# Shaping a minibinder against the bacterial protein HU

Our target is HU, a bacterial DNA-binding protein, and here is its sequence: METVKKSQLGQMLAEKMGVTKKQGVEWVDAFVELVTNSLRKGDKVNITGFGIFKVADRKAREGINPRTGEKIHIAASKKPRFTAGKLLKEAIKQ

Our starting design is a helical minibinder of 92 residues: SEEEEIAELEAEVAEIERAQAQAGSSTSQAALIGQAALFVRGLILLEILEKELKKAKDGKEAKKIQKLINRLKKVLRQLMTKIIRKVKKRRS

Here is the predicted structure of the unmutated complex.
Amino acid sequence: METVKKSQLGQMLAEKMGVTKKQGVEWVDAFVELVTNSLRKGDKVNITGFGIFKVADRKAREGINPRTGEKIHIAASKKPRFTAGKLLKEAIKQ
Amino acid sequence: SEEEEIAELEAEVAEIERAQAQAGSSTSQAALIGQAALFVRGLILLEILEKELKKAKDGKEAKKIQKLINRLKKVLRQLMTKIIRKVKKRRS
């Protein structure tokens, strides 16, 4: 198991597309910027087949500590979420 | 049939080519997100085509699939470069 860093992802994209590593990394930066800006506005980003980026609003609630069985308070929050699309899920099952 | 599957893949490549050709000069958030989504969909399609190339029954089928891969790579490079340029333009 290895972690692919941004520069490695940019290089992989650049090799696949036949462009410079600089251009590959620039695209990754642009993609992250576009998604981040949309989520800040409360918008969803839907990439058909791949998945949906969105912000989920979590209301305050009570949960159960799985180690002790005790009730715990879980504060309200906003969380970025990704829901995988059908093609991505199918590709991983292989 | 494999012939029908390849025809469907060609239709998807053509759709991406048409969408790229119809993309305007807008740097709005919505337009750029749409172009980025199109690029990612194209990358997924490219992966599918590369898998089909490995499964090709004969050289004729392999050559047809390779032509689709080349077409798709060309339009994806154009889209990639355009997205980078437009995002940079908006920053400055």

Now the site. On the target, one helix supplies L13, K16 and M17, followed by a loop carrying V19. Another helix runs from Q23 past W27, F31 and L34 to S38, with the acidic E26 and E33 along the way. Then come strand and loop residues V45 to F50 and, later in the chain, L87 and L88. The binder meets this largely hydrophobic surface with its second and third helices.

Every structure and every effect on binding that I describe is a prediction, with no measurement behind it. We compare each mutant with the baseline, meaning the best design so far, which at first is the starting design.

## Along the binder's second helix

We begin with L43P, E50D and R90V together, and this mutant scores far below the baseline. Binder L43 lies against target L13 and M17, and proline gives up that contact. Binder E50 forms a salt bridge with target K16, which the shorter aspartate fails to keep. R90, on the third helix, only grazes the target, and valine finds no lasting partner. New contacts elsewhere, such as binder V40 with target F31, do not make up the difference. Proline is my main suspect, since it lacks the backbone NH a helix needs, but the three substitutions are not separated.

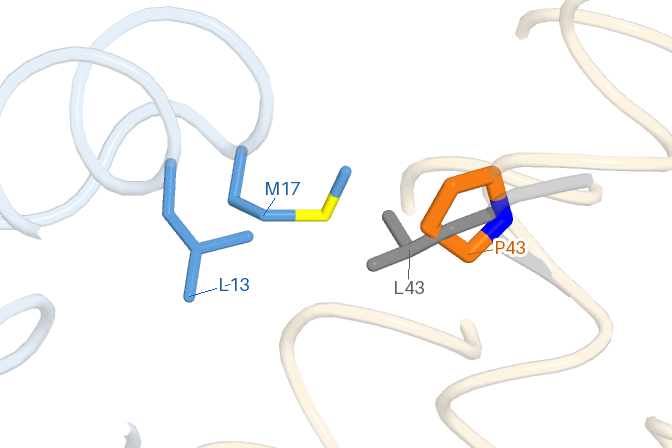
L43P beside target L13 and M17, with the old side chain in gray, the new one in orange and the target's residues in blue. These views use one predicted model apiece and draw its polar contacts as dashes; only those that persist from model to model count as bonds in the text.

Next come Q29I, R41T and I44V, and the calculation has no real preference. Binder Q29 hydrogen-bonds to target S38 and the backbone of L34, which isoleucine cannot do. In exchange, threonine at binder position 41 bonds to the backbone of target T48, where arginine only brushes past, and V44 settles against target F50 and L87. Gains and losses may simply cancel. We keep the baseline.

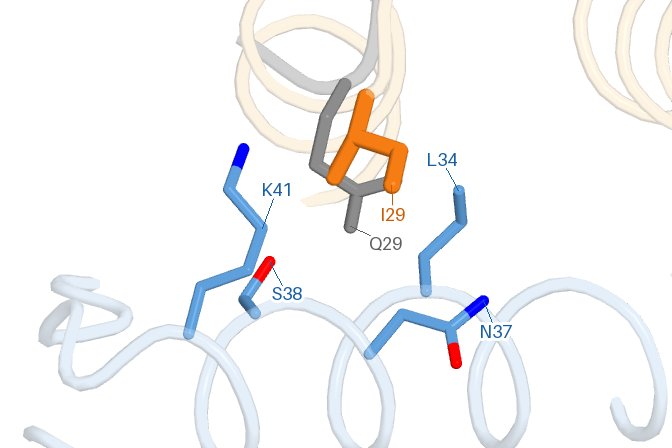
Q29I with target L34, N37, S38 and K41.

## Hydrophobic contacts on both helices

M80L, on its own, scores level with the baseline. Binder M80, on the third helix, sits among target L13, M17, V19 and W27. Leucine reaches all of these and Q23 as well. The pocket seems to accept either hydrophobic side chain, and methionine stays.

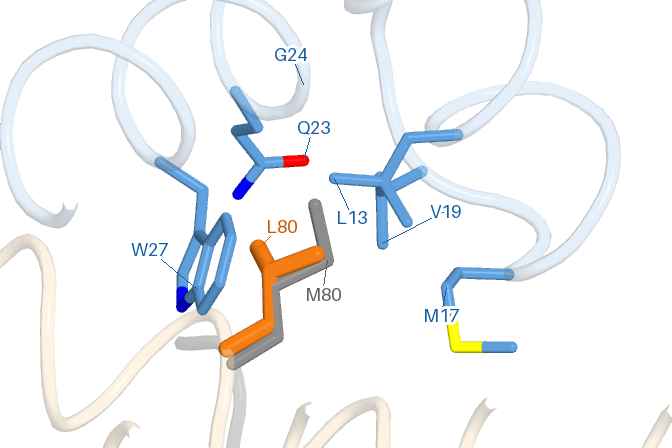
M80L among target L13, M17, V19, Q23, G24 and W27.

V87K is disfavored by the calculation. Binder V87, near the end of the third helix, rests on target A30 and L34, whereas lysine makes no lasting contact. The neighboring salt bridges go too, binder K88 with target E26 and binder R91 with target E33. So acidic residues nearby are no guarantee that a lysine will help. A long, charged side chain probably suits this small nonpolar patch poorly.

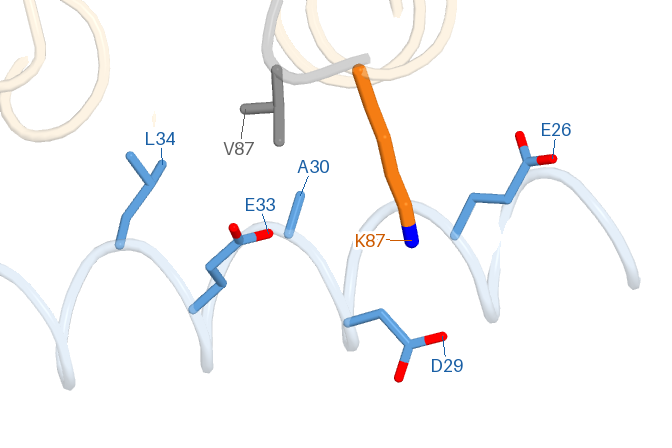
V87K with target E26, D29, A30, E33 and L34.

Now I44M, back on the second helix, which scores above the baseline. Isoleucine only skims target T48, G49, F50 and L87. Methionine makes close contact with G49, F50, L87 and L88, and elsewhere binder K88 comes to lie against target E26. The likely explanation is reach: a longer, unbranched side chain can extend into a hydrophobic corner that isoleucine leaves mostly unfilled. This is a single substitution, so we can give it the credit, and M44 joins the baseline.

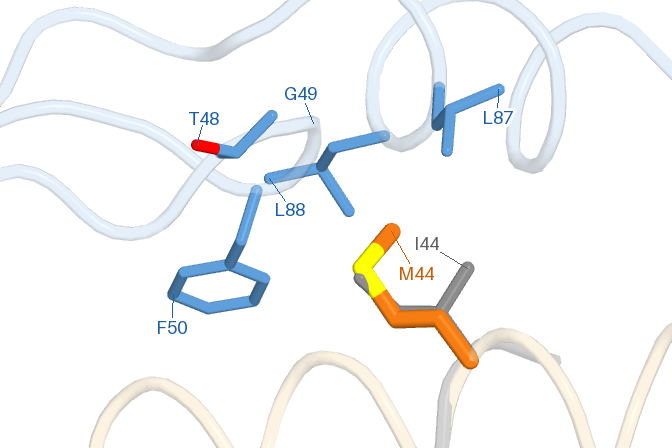
I44M with target T48, G49, F50, L87 and L88.

To that design we add I33V, R41E and T81L, and the calculation favors the combination. Binder V33 keeps isoleucine's contacts with target L34 and V45. Binder E41 does much more than the arginine did, lying along target I47 and T48 and hydrogen-bonding to both the side chain and backbone of T48. On the third helix, L81 covers target V19 and Q23, where threonine only grazed Q23. Binder A36 loses its close contact with target F31, as does binder R77 with target M17. The new contacts at positions 41 and 81 plausibly explain the gain, though neither is tested alone. All three substitutions go forward.

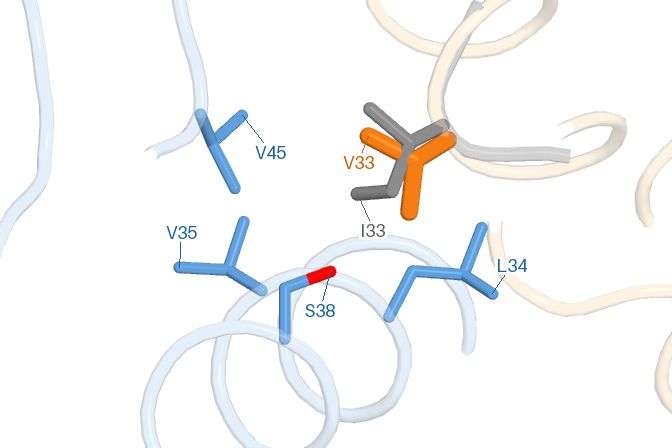
I33V with target L34, V35, S38 and V45.

## The third helix and its neighbors

M80L returns in this new background, and the calculation is again indifferent. Leucine meets target L13, M17, V19 and W27, just as methionine does. Seeing this in two backgrounds suggests that hydrophobic bulk matters more here than exact shape. We retain M80.

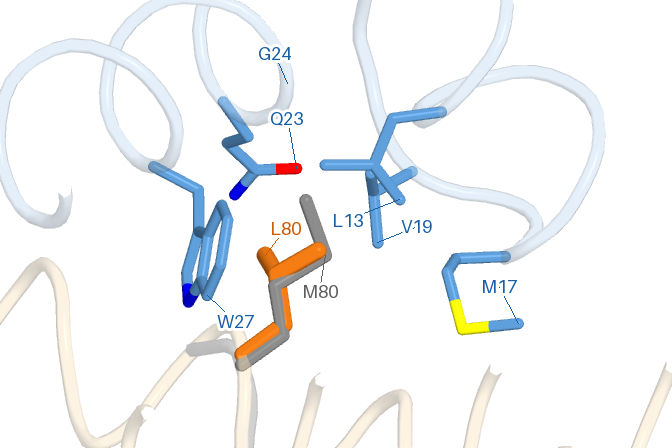
M80L in the updated binder, with target L13, M17, V19, Q23, G24 and W27.

With L76R, the mutant falls below the baseline. Leucine and arginine at this binder position both touch target M17, so the contacts alone do not explain it. One possibility is that a charge is costly beside the nonpolar methionine. Leucine stays.

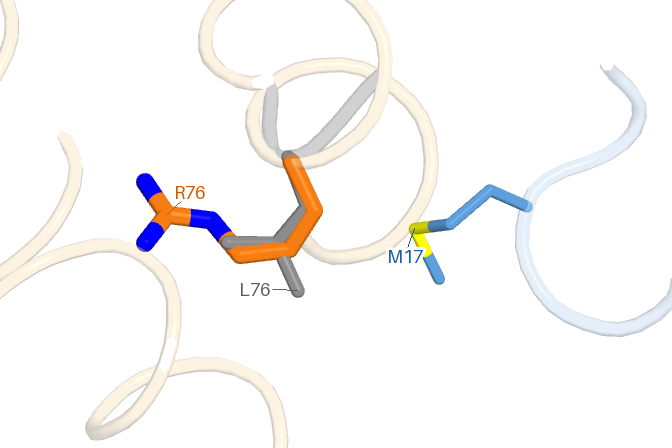
L76R beside target M17.

What about a charge reversal, R91E? It scores about the same as the baseline. Binder R91 forms a salt bridge with target E33, and glutamate instead puts like charges close together. You might expect a penalty, but this is the tip of the helix, where water may screen the charges, and the baseline's R90 also pairs with target E33. We keep R91, although its bridge appears dispensable.

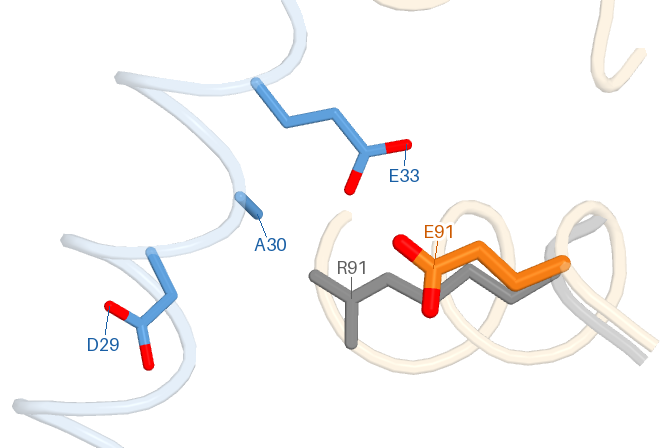
R91E near target D29, A30 and E33.

V87T is neither favored nor disfavored. Threonine holds valine's contacts with target A30 and L34, although binder L81 slips off target V19. Compare this with the lysine we saw earlier. Threonine has nearly the shape of valine, so this spot seems to tolerate a hydroxyl if the side chain remains compact. Valine is retained.

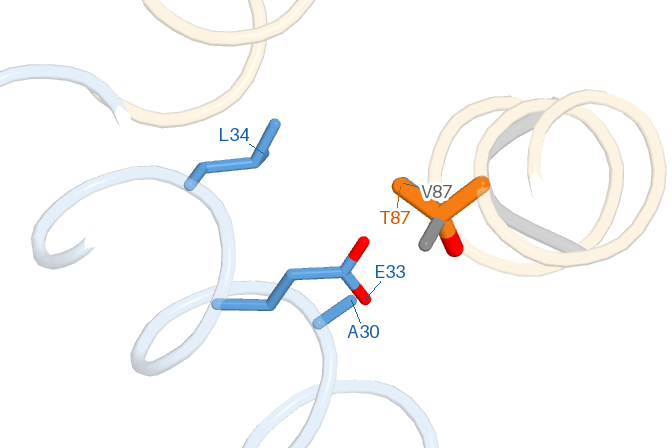
V87T with target A30, E33 and L34.

On the second helix, F39W also ties with the baseline. Both rings contact target L13, M17 and W27, but the neighbors rearrange. Binder L43 leaves target L13 and M17 for K16, and binder M80 loses target L13. The larger ring seems to take over space that was already filled, so we stay with phenylalanine.

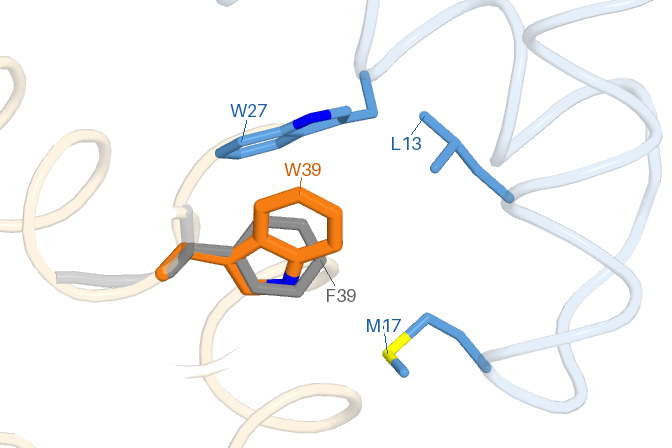
F39W against target L13, M17 and W27.

## The first helix and the edges of the interface

E5K makes no appreciable difference to the calculation. This position is on the binder's first helix, and neither glutamate nor lysine has a persistent contact with the target. That fits a charge too distant to matter, and the baseline stands.

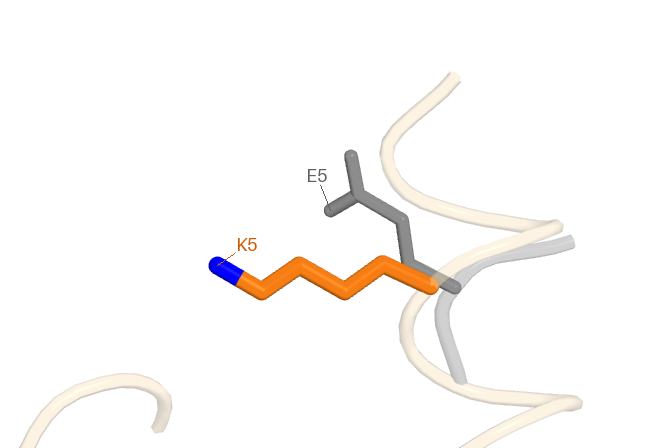
E5K, with no target residue close enough to be drawn.

The trio L32A, A36I and R91Q is disfavored. Binder A32 still touches target L34, though with less side chain than leucine offers. Binder I36 presses against target W27, F31 and L34, which alanine only brushes. Binder Q91 replaces the salt bridge to target E33 with a hydrogen bond, and binder L81 loses target V19. Since position 91 tolerates even glutamate, I suspect lost bulk at 32 or crowding at 36, but the contacts do not settle it. Notice that added contacts need not improve predicted binding.

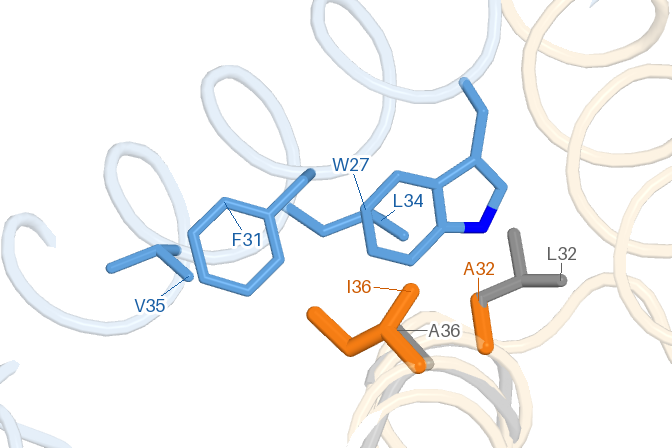
A36I and L32A with target W27, F31, L34 and V35.

Take L76V, K88Y and R90H together, and the mutant scores below the baseline. Binder V76 still reaches target M17. Tyrosine at binder position 88 abandons the salt bridge to target E26 and leans on D29, while H90 loses arginine's bridge to target E33. Binder L81 also comes away from target V19 and Q23, although binder I83 gains target L34 and binder L43 gains target K16. Removing positive charge opposite an acidic edge is a plausible cause, but the smaller residue at 76 could contribute as well. None of these is kept.

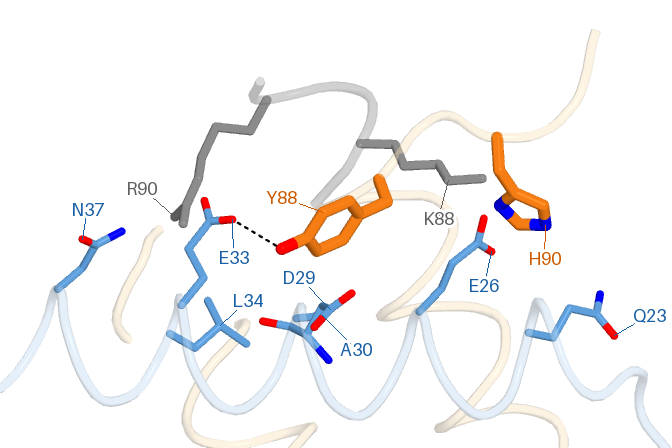
K88Y and R90H with target Q23, E26, D29, A30, E33, L34 and N37.

## Around target K16 and W27

E47Y leaves the score essentially where it is. Binder E47, on the second helix, forms a salt bridge with target K16, and tyrosine trades that for contact with target A91. The new contact may compensate, or the bridge may matter little, since the baseline's E50 pairs with the same lysine. Glutamate stays.

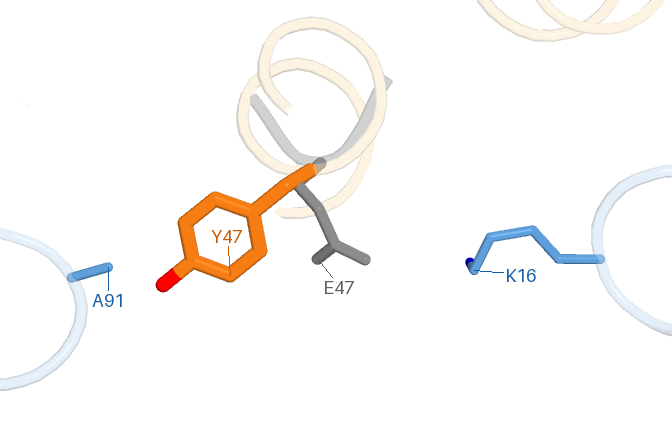
E47Y with target K16 and A91.

E47L, L81M and I84L together come out even with the baseline. Binder L47 loses the bridge to target K16 and finds no replacement, which supports the idea that this bridge is optional. Binder M81 keeps target Q23 but lets go of V19, and binder L84 matches isoleucine's contacts with target Q23, E26 and W27. Elsewhere, binder V40 loses target W27, M44 loses target G49, and V87 loses target L34, all without an evident net cost. The baseline is unchanged.

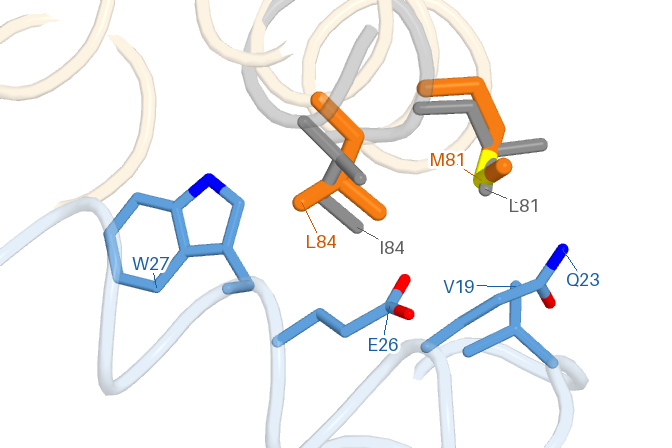
I84L and L81M with target V19, Q23, E26 and W27.

The combination V33F, V40W and K73Y is strongly disfavored by the calculation. Binder F33 keeps target V45 but loses L34, and binder W40 keeps target I47 and F50 but loses W27. On the third helix, Y73 makes firmer contact with target K16 and M17 than lysine does. Meanwhile binder E41 loses target I47 and its bond to the T48 backbone, and binder L43 loses target L13. My inference is that large rings in place of the valines wedge the second helix away from the target, though we cannot blame any one substitution.

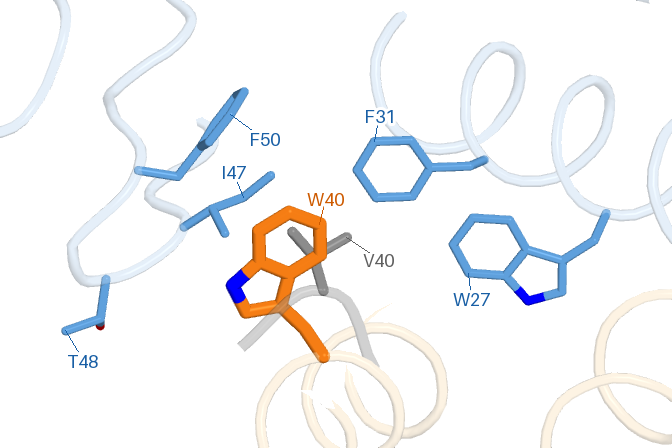
V40W with target W27, F31, I47, T48 and F50.

## What HU asks of a binder

The best design carries I33V, R41E, I44M and T81L. It scores far above the starting design, and its interface is predicted with confidence.

Here is its sequence: SEEEEIAELEAEVAEIERAQAQAGSSTSQAALVGQAALFVEGLMLLEILEKELKKAKDGKEAKKIQKLINRLKKVLRQLMLKIIRKVKKRRS

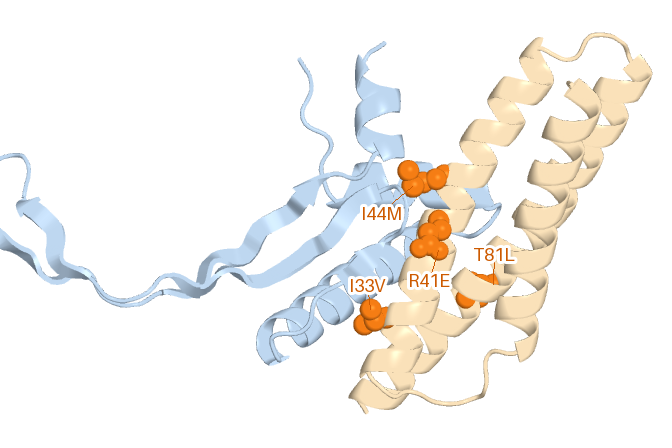
The whole final complex, with the target in pale blue, the binder in pale orange and the side chains that differ from the start as orange spheres.

So what do the predictions favor? At the center, they favor hydrophobic cover over target L13, M17, V19 and W27, shared among binder F39, L43, L76 and M80, with L81, I83 and I84 alongside. Position 39 also accepts tryptophan, and position 80 accepts leucine. Toward the target's strands, they favor methionine at binder position 44, reaching target F50 and L87, and this is the one gain traced to a single substitution. Glutamate at binder position 41, bonded to target T48, belongs to a favored combination. Modest hydrophobic side chains suit binder positions 33 and 40, and position 87 does best with something compact, valine or threonine, over target A30 and L34.

Around the rim, the favored design sets acids opposite target K16 and bases opposite target E26 and E33. The bridges from binder positions 47 and 91 can each be spared, while the mutants that lose the bridge from 50 or 88 score lower, always with other changes present.

The predictions argue against lysine at binder position 87 and arginine at 76. With less certainty about the individual culprits, they also warn against proline within the second helix, large aromatic rings at 33 and 40, and shrinking position 32 while enlarging 36.